Substitutions in a nanobody against bacterial riboflavin kinase

The target, bacterial riboflavin kinase: MNKINKIITGTVLLGQNKGTLTGARTANLDTILAKDLNKGLYSCKVILDKNEYAGLLFFGHNSLSDKDCLEVHILNFDKDIYGKQINIVINKFLRPEIKFDNIDDLKKQIKKDLSLI

The starting nanobody, numbered sequentially along its chain: QVQLVESGGGLVQAGGSLRLSCAASGFTVSSYNMHWYRQAPGKEREWVAAIRGIDGATHYADSVKGRFTISRDNAKNTVYLQMNSLKPEDTAVYYCNVAAPLYLGLWVNYWGQGTQVTVSS

In silico complex, binder last:
């Protein structure tokens, strides 16, 4: 057992469709669940209906809305889970937010993120 | 397709004024934080001014405070930089910029082609 594992439990809120660069959906969570997290991207395990999935959890500040956001991407998962309760076991901090000057470098980073989970 | 097109640059005497325009397409300027940057020959690109999308709040680099004003016209989807009391050190290519979030904390910058401002003494 990793003694520094953090578990958050939350109900999936309606999320914005972020486009199709990876074909990925993200689920939005209440940011109060991340009150003790440093901002950035984490690897995680997502538990839903007794099934386990690899995932990426992002906690950050959206300067466009001037609000915090908490989003999770669930790997190999393609169902709408709005309103469902999920558990997220946070494993490892991966990176802060990053700004690129072109979309191709951003796509390379997405592949790198996915290779870590 | 996101596109930014700057215009309004030119040659002006020190102490003069210019107004730069940045016409945006592919997104709504009031939904994003819009920036002006400039780059003088042989120097790094430097930030000049910002207008925040959500509330229109403006911010400026110390070197231009009190002389430059960023503004926007949402109906024309256009951002402006009013430059007054111009100095030779303001000579640069001026760029319009927007950053968009695309995926889990990853952002991409979009840049215009730039417009040349030359301030003669």
């Amino acid at each position: 057992m990793n003694k520094i594992n953090k578990i958050i439990t939350g109900t999936v809120l309606l999320g914005q469709n972020k486009g199709t660069l990876t074909g990925a959906r993200t689920a939005n969570l209440d940011t109060i669940l991340a009150k003790d997290l440093n901002k950035g991207l984490y690897s995680c395990k997502v538990i839903l209906d007794k099934n386990e999935y690899a995932g990426l959890l992002f906690f950050g500040h959206n300067s466009l809305s001037d609000k915090d956001c908490l989003e999770v991407h669930i790997l190999n998962f393609d169902k709408d889970i709005y309103g469902k309760q999920i558990n997220i076991v946070i494993n490892k901090f991966l990176r802060p937010e990053i700004k690129f000057d072109n979309i191709d470098d951003l796509k390379k980073q997405i592949k790198k993120d996915l290779s870590l989970i | 397709q996101v596109q930014l097109v700057e215009s309004g640059g030119g040659l002006v005497q020190a102490g003069g004024s210019l107004r730069l325009s940045c016409a945006a397409s592919g997104f709504t300027v009031s939904s994003y934080n819009m920036h002006w940057y400039r780059q003088a020959p042989g120097k790094e690109r430097e930030w000049v001014a910002a207008i925040r999308g959500i509330d229109g709040a403006t911010h400026y680099a110390d070197s231009v405070k009190g002389r430059f004003t960023i503004s926007r016209d949402n109906a024309k989807n256009t951002v402006y930089l009013q430059m007054n009391s111009l100095k030779p050190e303001d000579t640069a290519v001026y760029y319009c910029n927007v950053a968009a979030p695309l995926y889990l904390g990853l952002w991409v910058n979009y840049w215009g082609q730039g417009t040349q401002v030359t301030v003669s003494s």

All structures and binding effects here are computed rather than measured, and may be mistaken.

Trial 1. The substitutions are p.Pro101Val + p.Trp107Tyr + p.Val108Met, all in CDR3. Pro101 rests on target Leu64, and Val108 on target Asn102. Trp107 touches target Leu64 and Lys99 and pairs its backbone with Ile98 and Phe100. The variant is predicted to bind far more loosely than the parent, here the starting design. No reliable binding geometry emerges, and the blame cannot be divided among the three.

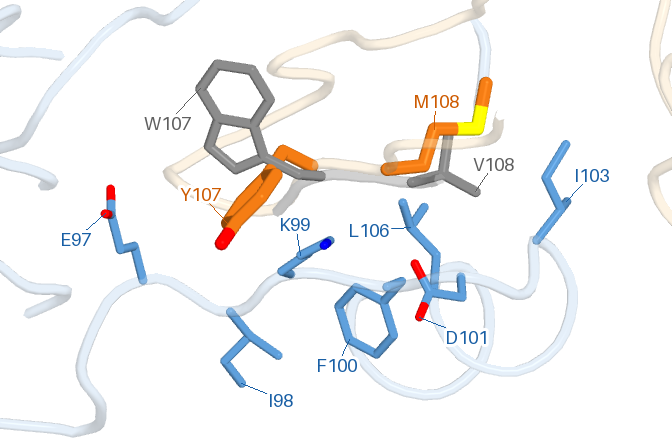
Binder p.Trp107Tyr + p.Val108Met near target Glu97 to Asp101, with old side chains gray, new ones orange and target residues blue. Dashes in these pictures mark polar contacts in a single prediction; some don't hold up in repeat predictions, and the text doesn't count them.

Trial 2. In p.Tyr32Leu + p.Pro101Trp + p.Gly105Tyr, both Tyr32 (CDR1) and Pro101 start against target Leu64, while Gly105 (CDR3) shares a backbone hydrogen bond with target Ile98. The variant looks like a much worse binder in the prediction. Its placement is uncertain; two bulky rings may crowd CDR3.

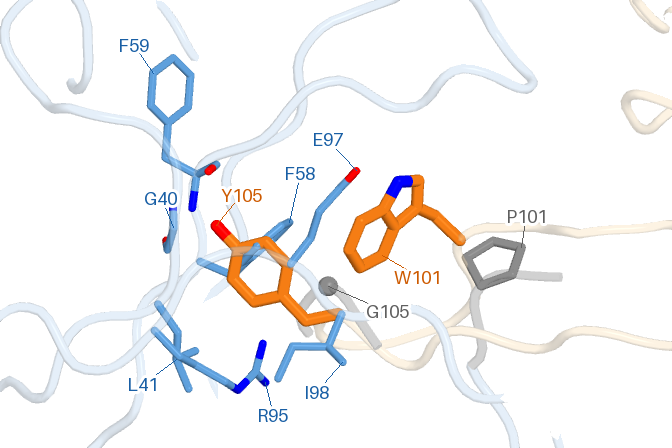
Binder p.Gly105Tyr + p.Pro101Trp, overlaid on the parent's pose, near target Leu41, Phe58 and Ile98.

Trial 3. p.Gly53Ala changes a CDR2 residue with no stable target contact. The variant is predicted to gain affinity and becomes the parent. Ala53 only grazes target Leu64, and binder Tyr103 leaves target Ala24. These contacts explain little, though replacing a flexible glycine may steady the loop.

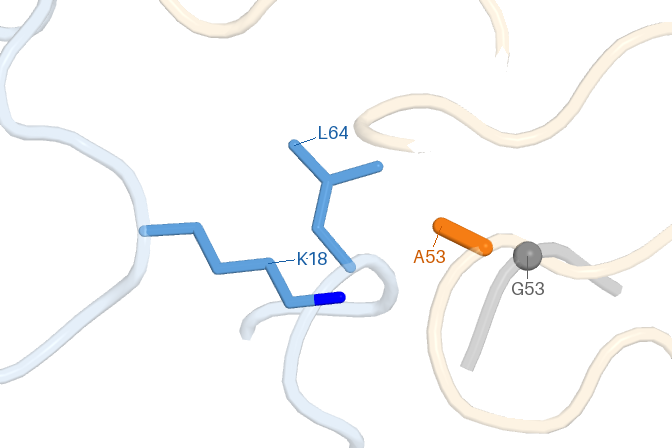
Binder p.Gly53Ala with target Lys18 and Leu64.

Trial 4. Next comes p.Asn33Gly + p.Leu104Arg + p.Gly105Asp. Asn33 (CDR1) hydrogen-bonds to the backbone of target Ser63, and Gly105 to that of Ile98. Leu104 (CDR3) nestles among target Thr26, Leu41, Leu56, Phe58 and His73, its backbone bonded to Arg95. This is expected to be a far poorer binder than the parent. The complex is unresolved, plausibly because charges enter a largely nonpolar pocket.

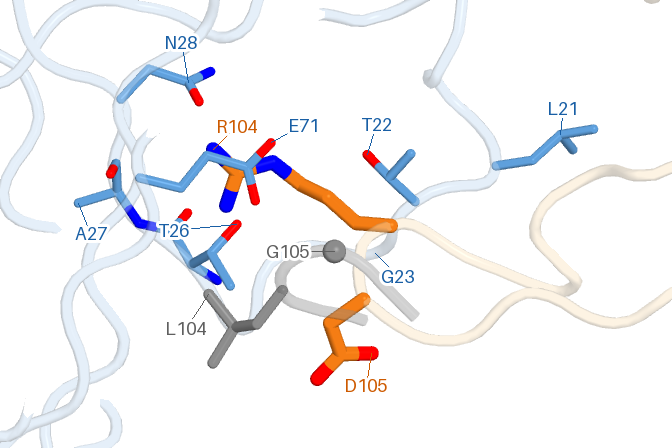
Binder p.Leu104Arg + p.Gly105Asp, overlaid on the parent's pose, near target Thr22, Thr26 and Glu71.

Trial 5. p.Tyr103Ser replaces a CDR3 ring that touches target Ile110 and His73 and hydrogen-bonds to the latter. Its computed effect is to reduce binding sharply. Ser103 bonds to target Thr22 instead. Despite some gains nearby, binder Leu104 leaves target Phe58, Asn33 loses its bond to target Ser63, and Arg52 loses a salt bridge to target Asp66. The ring probably helps seat the whole nanobody.

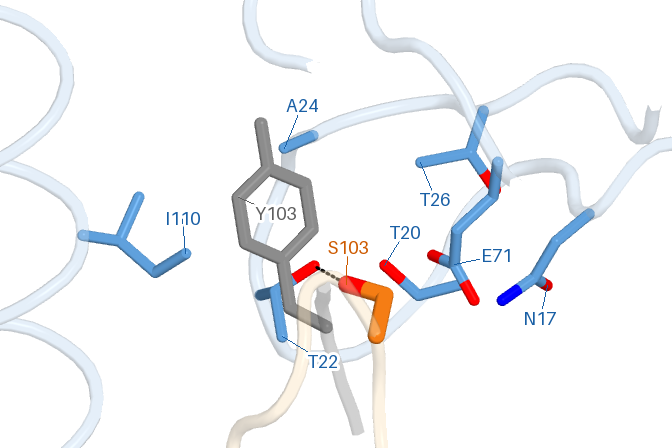
Binder p.Tyr103Ser near target Thr22, Ala24 and Ile110.

Trial 6. p.Ala99Leu + p.Leu102Glu + p.Leu104Pro alters Ala99 (CDR3), beside target Lys99; Leu102, against the target's helical Ile103 and Leu106; and the pocket residue Leu104. The set seems to hurt predicted binding badly. No dependable complex results. Glutamate suits nonpolar neighbors poorly, and proline lacks a backbone NH, so either could contribute.

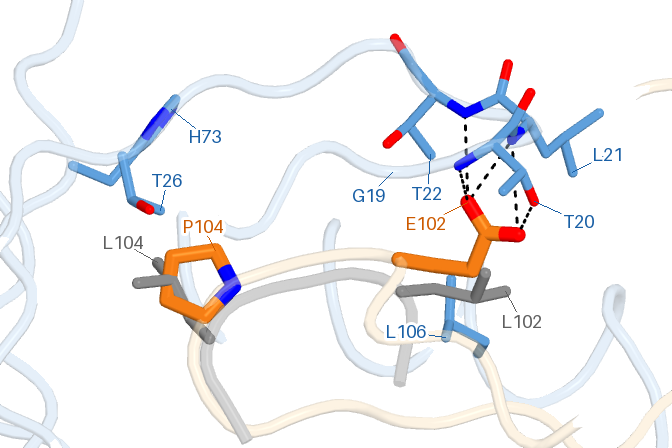
Binder p.Leu104Pro + p.Leu102Glu near target Leu21, Thr26, His73 and Leu106.

Trial 7. p.Tyr32Glu replaces the CDR1 ring lying on target Leu64. Predicted binding is far looser than the parent's. This change alone leaves the orientation undetermined, suggesting that a carboxylate cannot stand in for a ring against leucine.

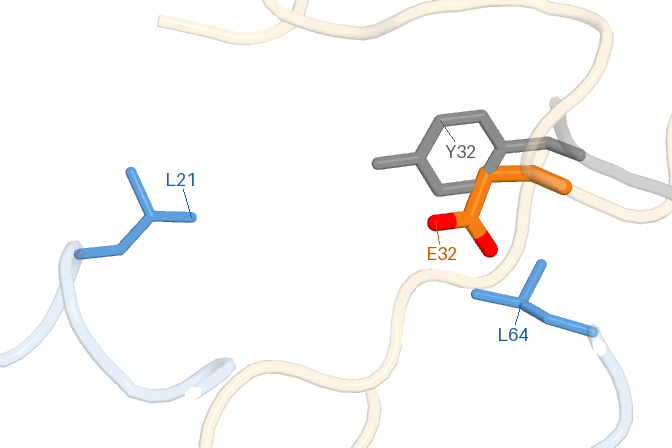
Binder p.Tyr32Glu with target Leu21 and Leu64.

Trial 8. p.Trp107Asp removes a side chain that now contacts target Leu64, Glu97 and Lys99 and hydrogen-bonds to Glu97; this residue's backbone pairs with Ile98 and Phe100. The modelled variant looks like a much worse binder. It finds no settled position. Aspartate gives up the indole's broad surface and hydrogen-bond donor, and may repel Glu97.

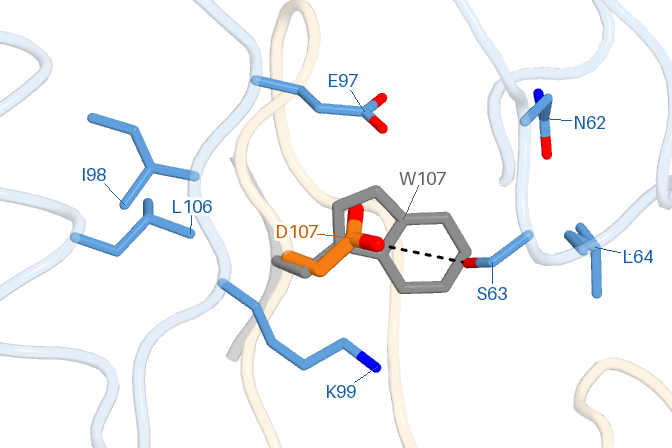
Binder p.Trp107Asp near target Leu64, Glu97 and Lys99.

Trial 9. p.Ile54Trp + p.Tyr103Leu + p.Trp107Ser changes Ile54 (CDR2), on target Ser65, and the rings against target His73 and Lys99. The variant is expected to lose much of its affinity. Its contacts cannot be assigned, but losing both aromatics is a plausible cause, given trials 5 and 8.

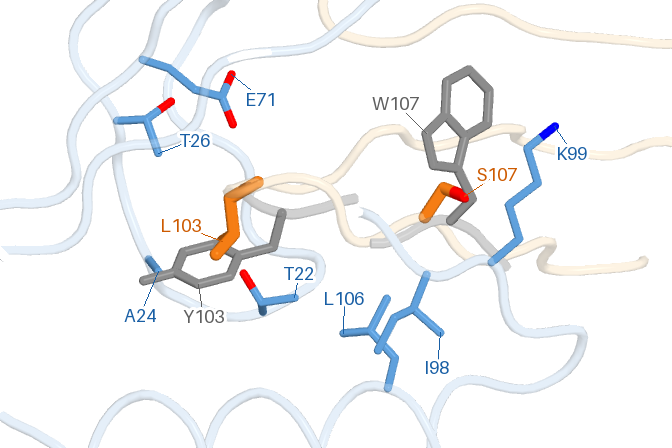
Binder p.Trp107Ser + p.Tyr103Leu near target Thr22, Ile98 and Lys99.

Trial 10. In p.Ser31Tyr + p.Gly105Val + p.Trp107Leu, Ser31 (CDR1) starts out brushing target Leu64, while Gly105 and Trp107 follow the target strand at Ile98. The result is predicted to be a far poorer binder. No trustworthy arrangement appears; branched valine may not fit where glycine does, and leucine cannot reproduce the indole's hydrogen bond.

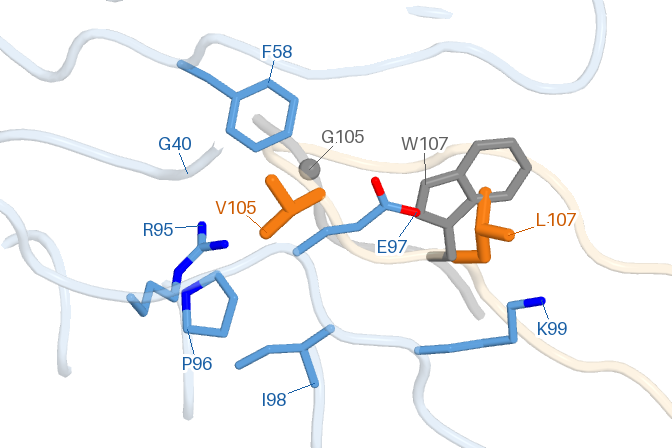
Binder p.Trp107Leu + p.Gly105Val, overlaid on the parent's pose, near target Arg95, Glu97 and Ile98.

Trial 11. p.Leu104Phe + p.Trp107Tyr + p.Val108Ile makes conservative changes at the target's Leu41 pocket, its Lys99 strand and Asn102, respectively. Together they greatly reduce predicted binding. The binding mode is unclear, hinting that shape matters here as well as chemical class.

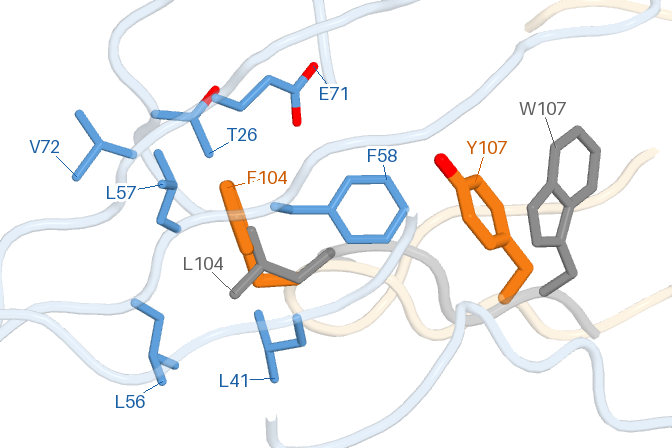
Binder p.Leu104Phe + p.Trp107Tyr, with target Leu41, Leu56 and Phe58.

Trial 12. p.Leu104Ser + p.Leu106Ser + p.Trp107Glu changes the pocket leucine, the strand-pairing tryptophan and binder Leu106 (CDR3), which touches target Arg95, Ile98, Leu106 and Gln109. The combination seems to hurt computed binding severely. No convincing complex forms, presumably because so much nonpolar surface is gone.

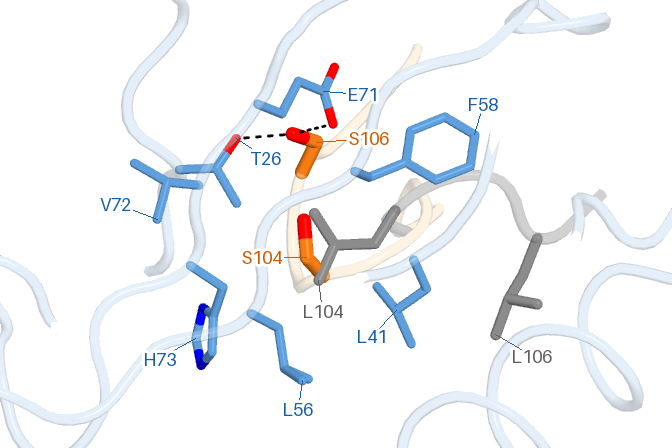
Binder p.Leu104Ser + p.Leu106Ser near target Leu41, Leu56, Phe58 and His73.

Trial 13. In p.Ser30His + p.Ile54Val + p.Tyr103Trp, Ser30 (CDR1) has no lasting target contact, Ile54 touches target Ser65, and Tyr103 meets target His73 and Ile110. The variant is predicted to bind more tightly than the parent, and all three substitutions carry forward. His30 stays free and Val54 keeps Ser65. Trp103 loses the hydrogen bond but keeps both neighbors and adds target Leu56, Asp113 and Leu114. Binder Asn33 gains a bond to target Ser63, and Val108 reaches target Ile103. The larger ring may fill the space between strand and helix better, though its effect is not isolated.

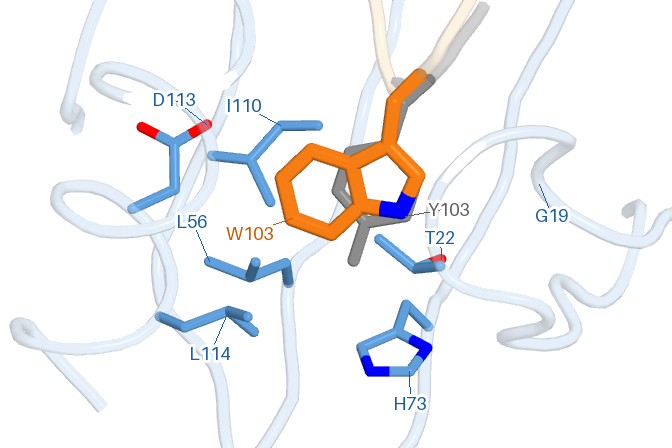
Binder p.Tyr103Trp among target Leu56, His73, Ile110, Asp113 and Leu114.

Trial 14. p.Ser31Asp + p.Ala99Leu + p.Leu102Ile changes Ser31, at the edge of target Leu64; Ala99, on target Lys99; and Leu102, now on target Leu21 and Leu106. The variant looks like a better binder in the prediction and becomes the parent. Asp31 also skims target Lys18, and Leu99 stays on Lys99. Ile102 adds target Thr22 and Ile103, with a backbone bond to Thr22. Binder Val108 gains target Phe100, while Trp107 and Asn109 lose some packing. A closer fit between target loop and helix may help, but the three share the credit.

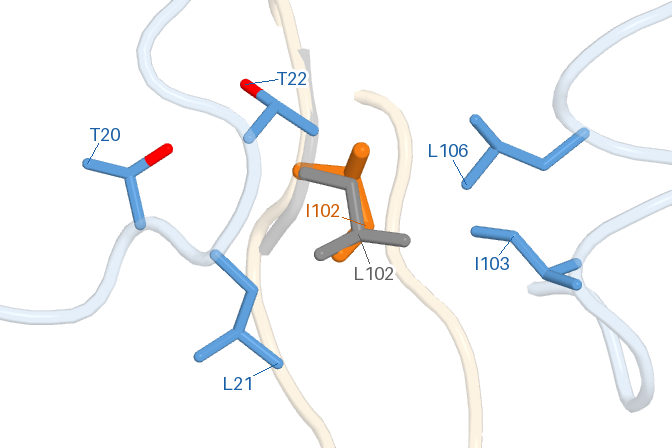
Binder p.Leu102Ile among target Leu21, Thr22, Ile103 and Leu106.

Trial 15. p.Leu99Ile changes the residue against target Lys99 to its isomer. The variant is predicted to lose affinity. Ile99 touches the same lysine, so contacts do not explain the loss; branching nearer the backbone may suit this position less well.

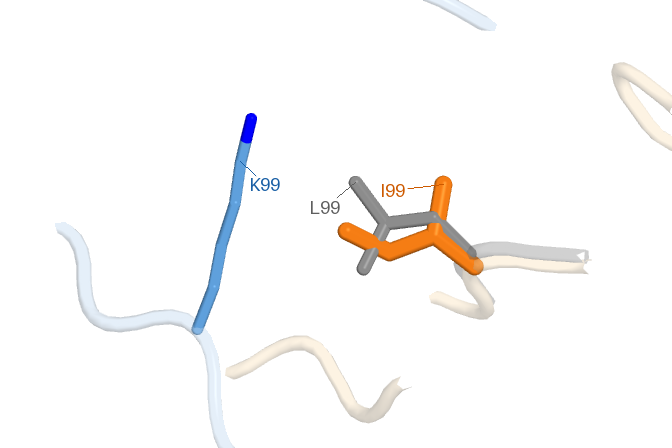
Binder p.Leu99Ile beside target Lys99.

Trial 16. p.Ala53Leu + p.Leu104Ile + p.Gly105Asp alters the light contact with target Leu64, the pocket leucine and the glycine bonded to target Ile98. This is expected to be a far poorer binder than the parent. Its docking is uncertain. Every replacement of Gly105 so far accompanies a large predicted loss, perhaps for lack of room, but none is tested alone.

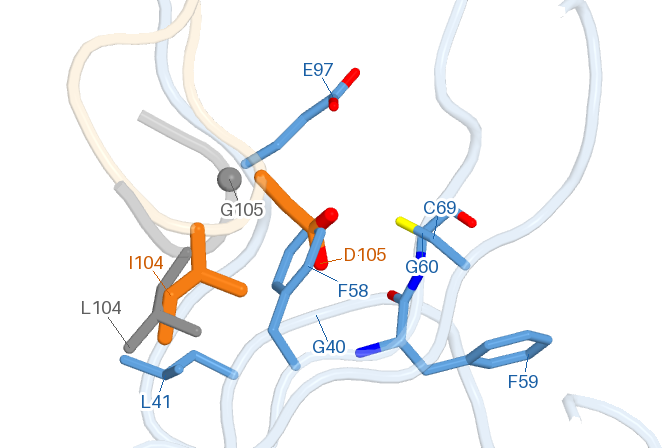
Binder p.Leu104Ile + p.Gly105Asp, overlaid on the parent's pose, near target Leu41, Phe58 and Glu97.

Trial 17. In p.Tyr32Ala + p.Leu99Ile + p.Leu106Ile, Tyr32 now touches target Gly19 and Leu64 and bonds to the Gly19 backbone. Leu99 meets target Lys99, and binder Leu106 lies among target Arg95, Ile98, Phe100, Leu106 and Gln109. The expected effect is to reduce binding heavily. No clear complex remains, and trials 7 and 15 make the first two substitutions suspect.

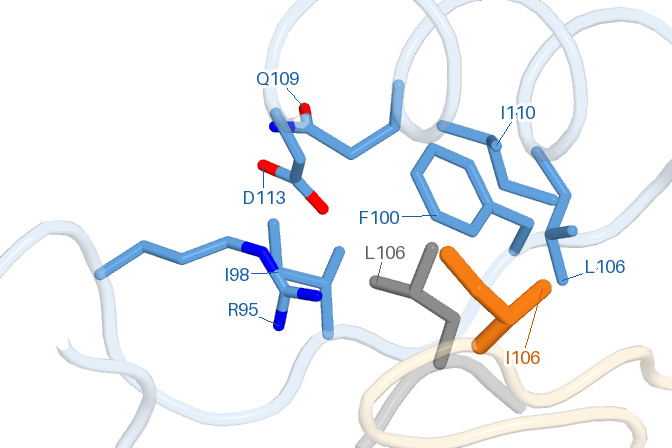
Binder p.Leu106Ile, overlaid on the parent's pose, near target Ile98, Phe100, Leu106 and Gln109.

Trial 18. p.Phe27Ile + p.Leu106Tyr + p.Tyr110His changes Phe27 (CDR1), grazing target Leu21; Tyr110 (CDR3), resting on it; and binder Leu106, between target strand and helix. The set seems to hurt predicted binding greatly. Ile27 and His110 lose Leu21. Tyr106 trades target Arg95 and Ile98 for Ile110 and a hydrogen bond to Asp113, while binder Trp103 shifts from target Leu56, Asp113 and Leu114 to Thr22 and Ala24. The new ring may displace the tryptophan.

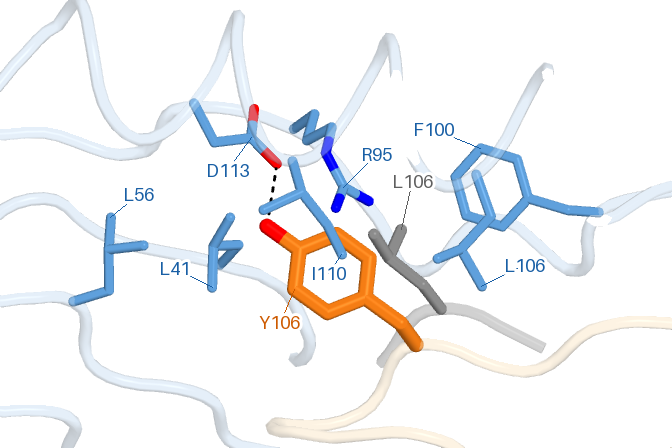
Binder p.Leu106Tyr near target Arg95, Phe100, Ile110 and Asp113.

Trial 19. p.Asn33Phe replaces a residue that touches target Leu64 and bonds to the Ser63 backbone. Computed binding is far looser than the parent's. Phe33 makes only glancing contact with both; binder Trp107 gains target Ser63, but Val54 leaves target Ser65. The lost hydrogen bond likely helps hold this target loop.

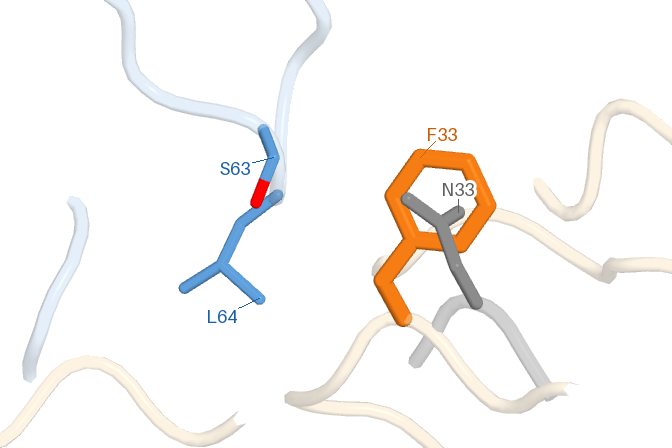
Binder p.Asn33Phe with target Ser63 and Leu64.

The best design is that of trial 14, carrying p.Ser30His + p.Ser31Asp + p.Gly53Ala + p.Ile54Val + p.Ala99Leu + p.Leu102Ile + p.Tyr103Trp. It has a confidently modelled interface and is predicted to bind far better than the start.

Its sequence: QVQLVESGGGLVQAGGSLRLSCAASGFTVHDYNMHWYRQAPGKEREWVAAIRAVDGATHYADSVKGRFTISRDNAKNTVYLQMNSLKPEDTAVYYCNVLAPIWLGLWVNYWGQGTQVTVSS

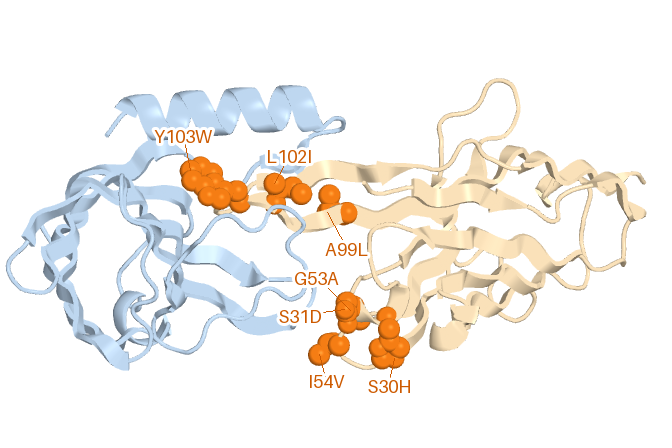
The final complex, with the target pale blue, the binder pale orange and side chains differing from the start as orange spheres.

The predictions favor a largely hydrophobic CDR3 whose Gly105, Trp107 and Asn109 pair through their backbones with target Ile98 and Phe100. They favor a large aromatic at binder position 103, with tryptophan reaching target Leu56, His73 and the helix at Ile110. Binder Leu104 fills the pocket at target Leu41, Leu56 and Phe58, and Ile102 and Leu106 cover nonpolar surface around target Leu106, although the evidence for these three comes from combined substitutions.

Around target Ser63 to Asp66, the predictions favor keeping the binder's Tyr32 ring, Asn33 hydrogen bond and Arg52 salt bridge, with alanine over glycine at 53. Leucine is preferred to isoleucine at binder position 99. They disfavor shrinking the aromatics at 32, 103 or 107, putting charges on nonpolar contacts, replacing Asn33 with a nonpolar ring and, more tentatively, adding bulk at 101 or 104 to 106.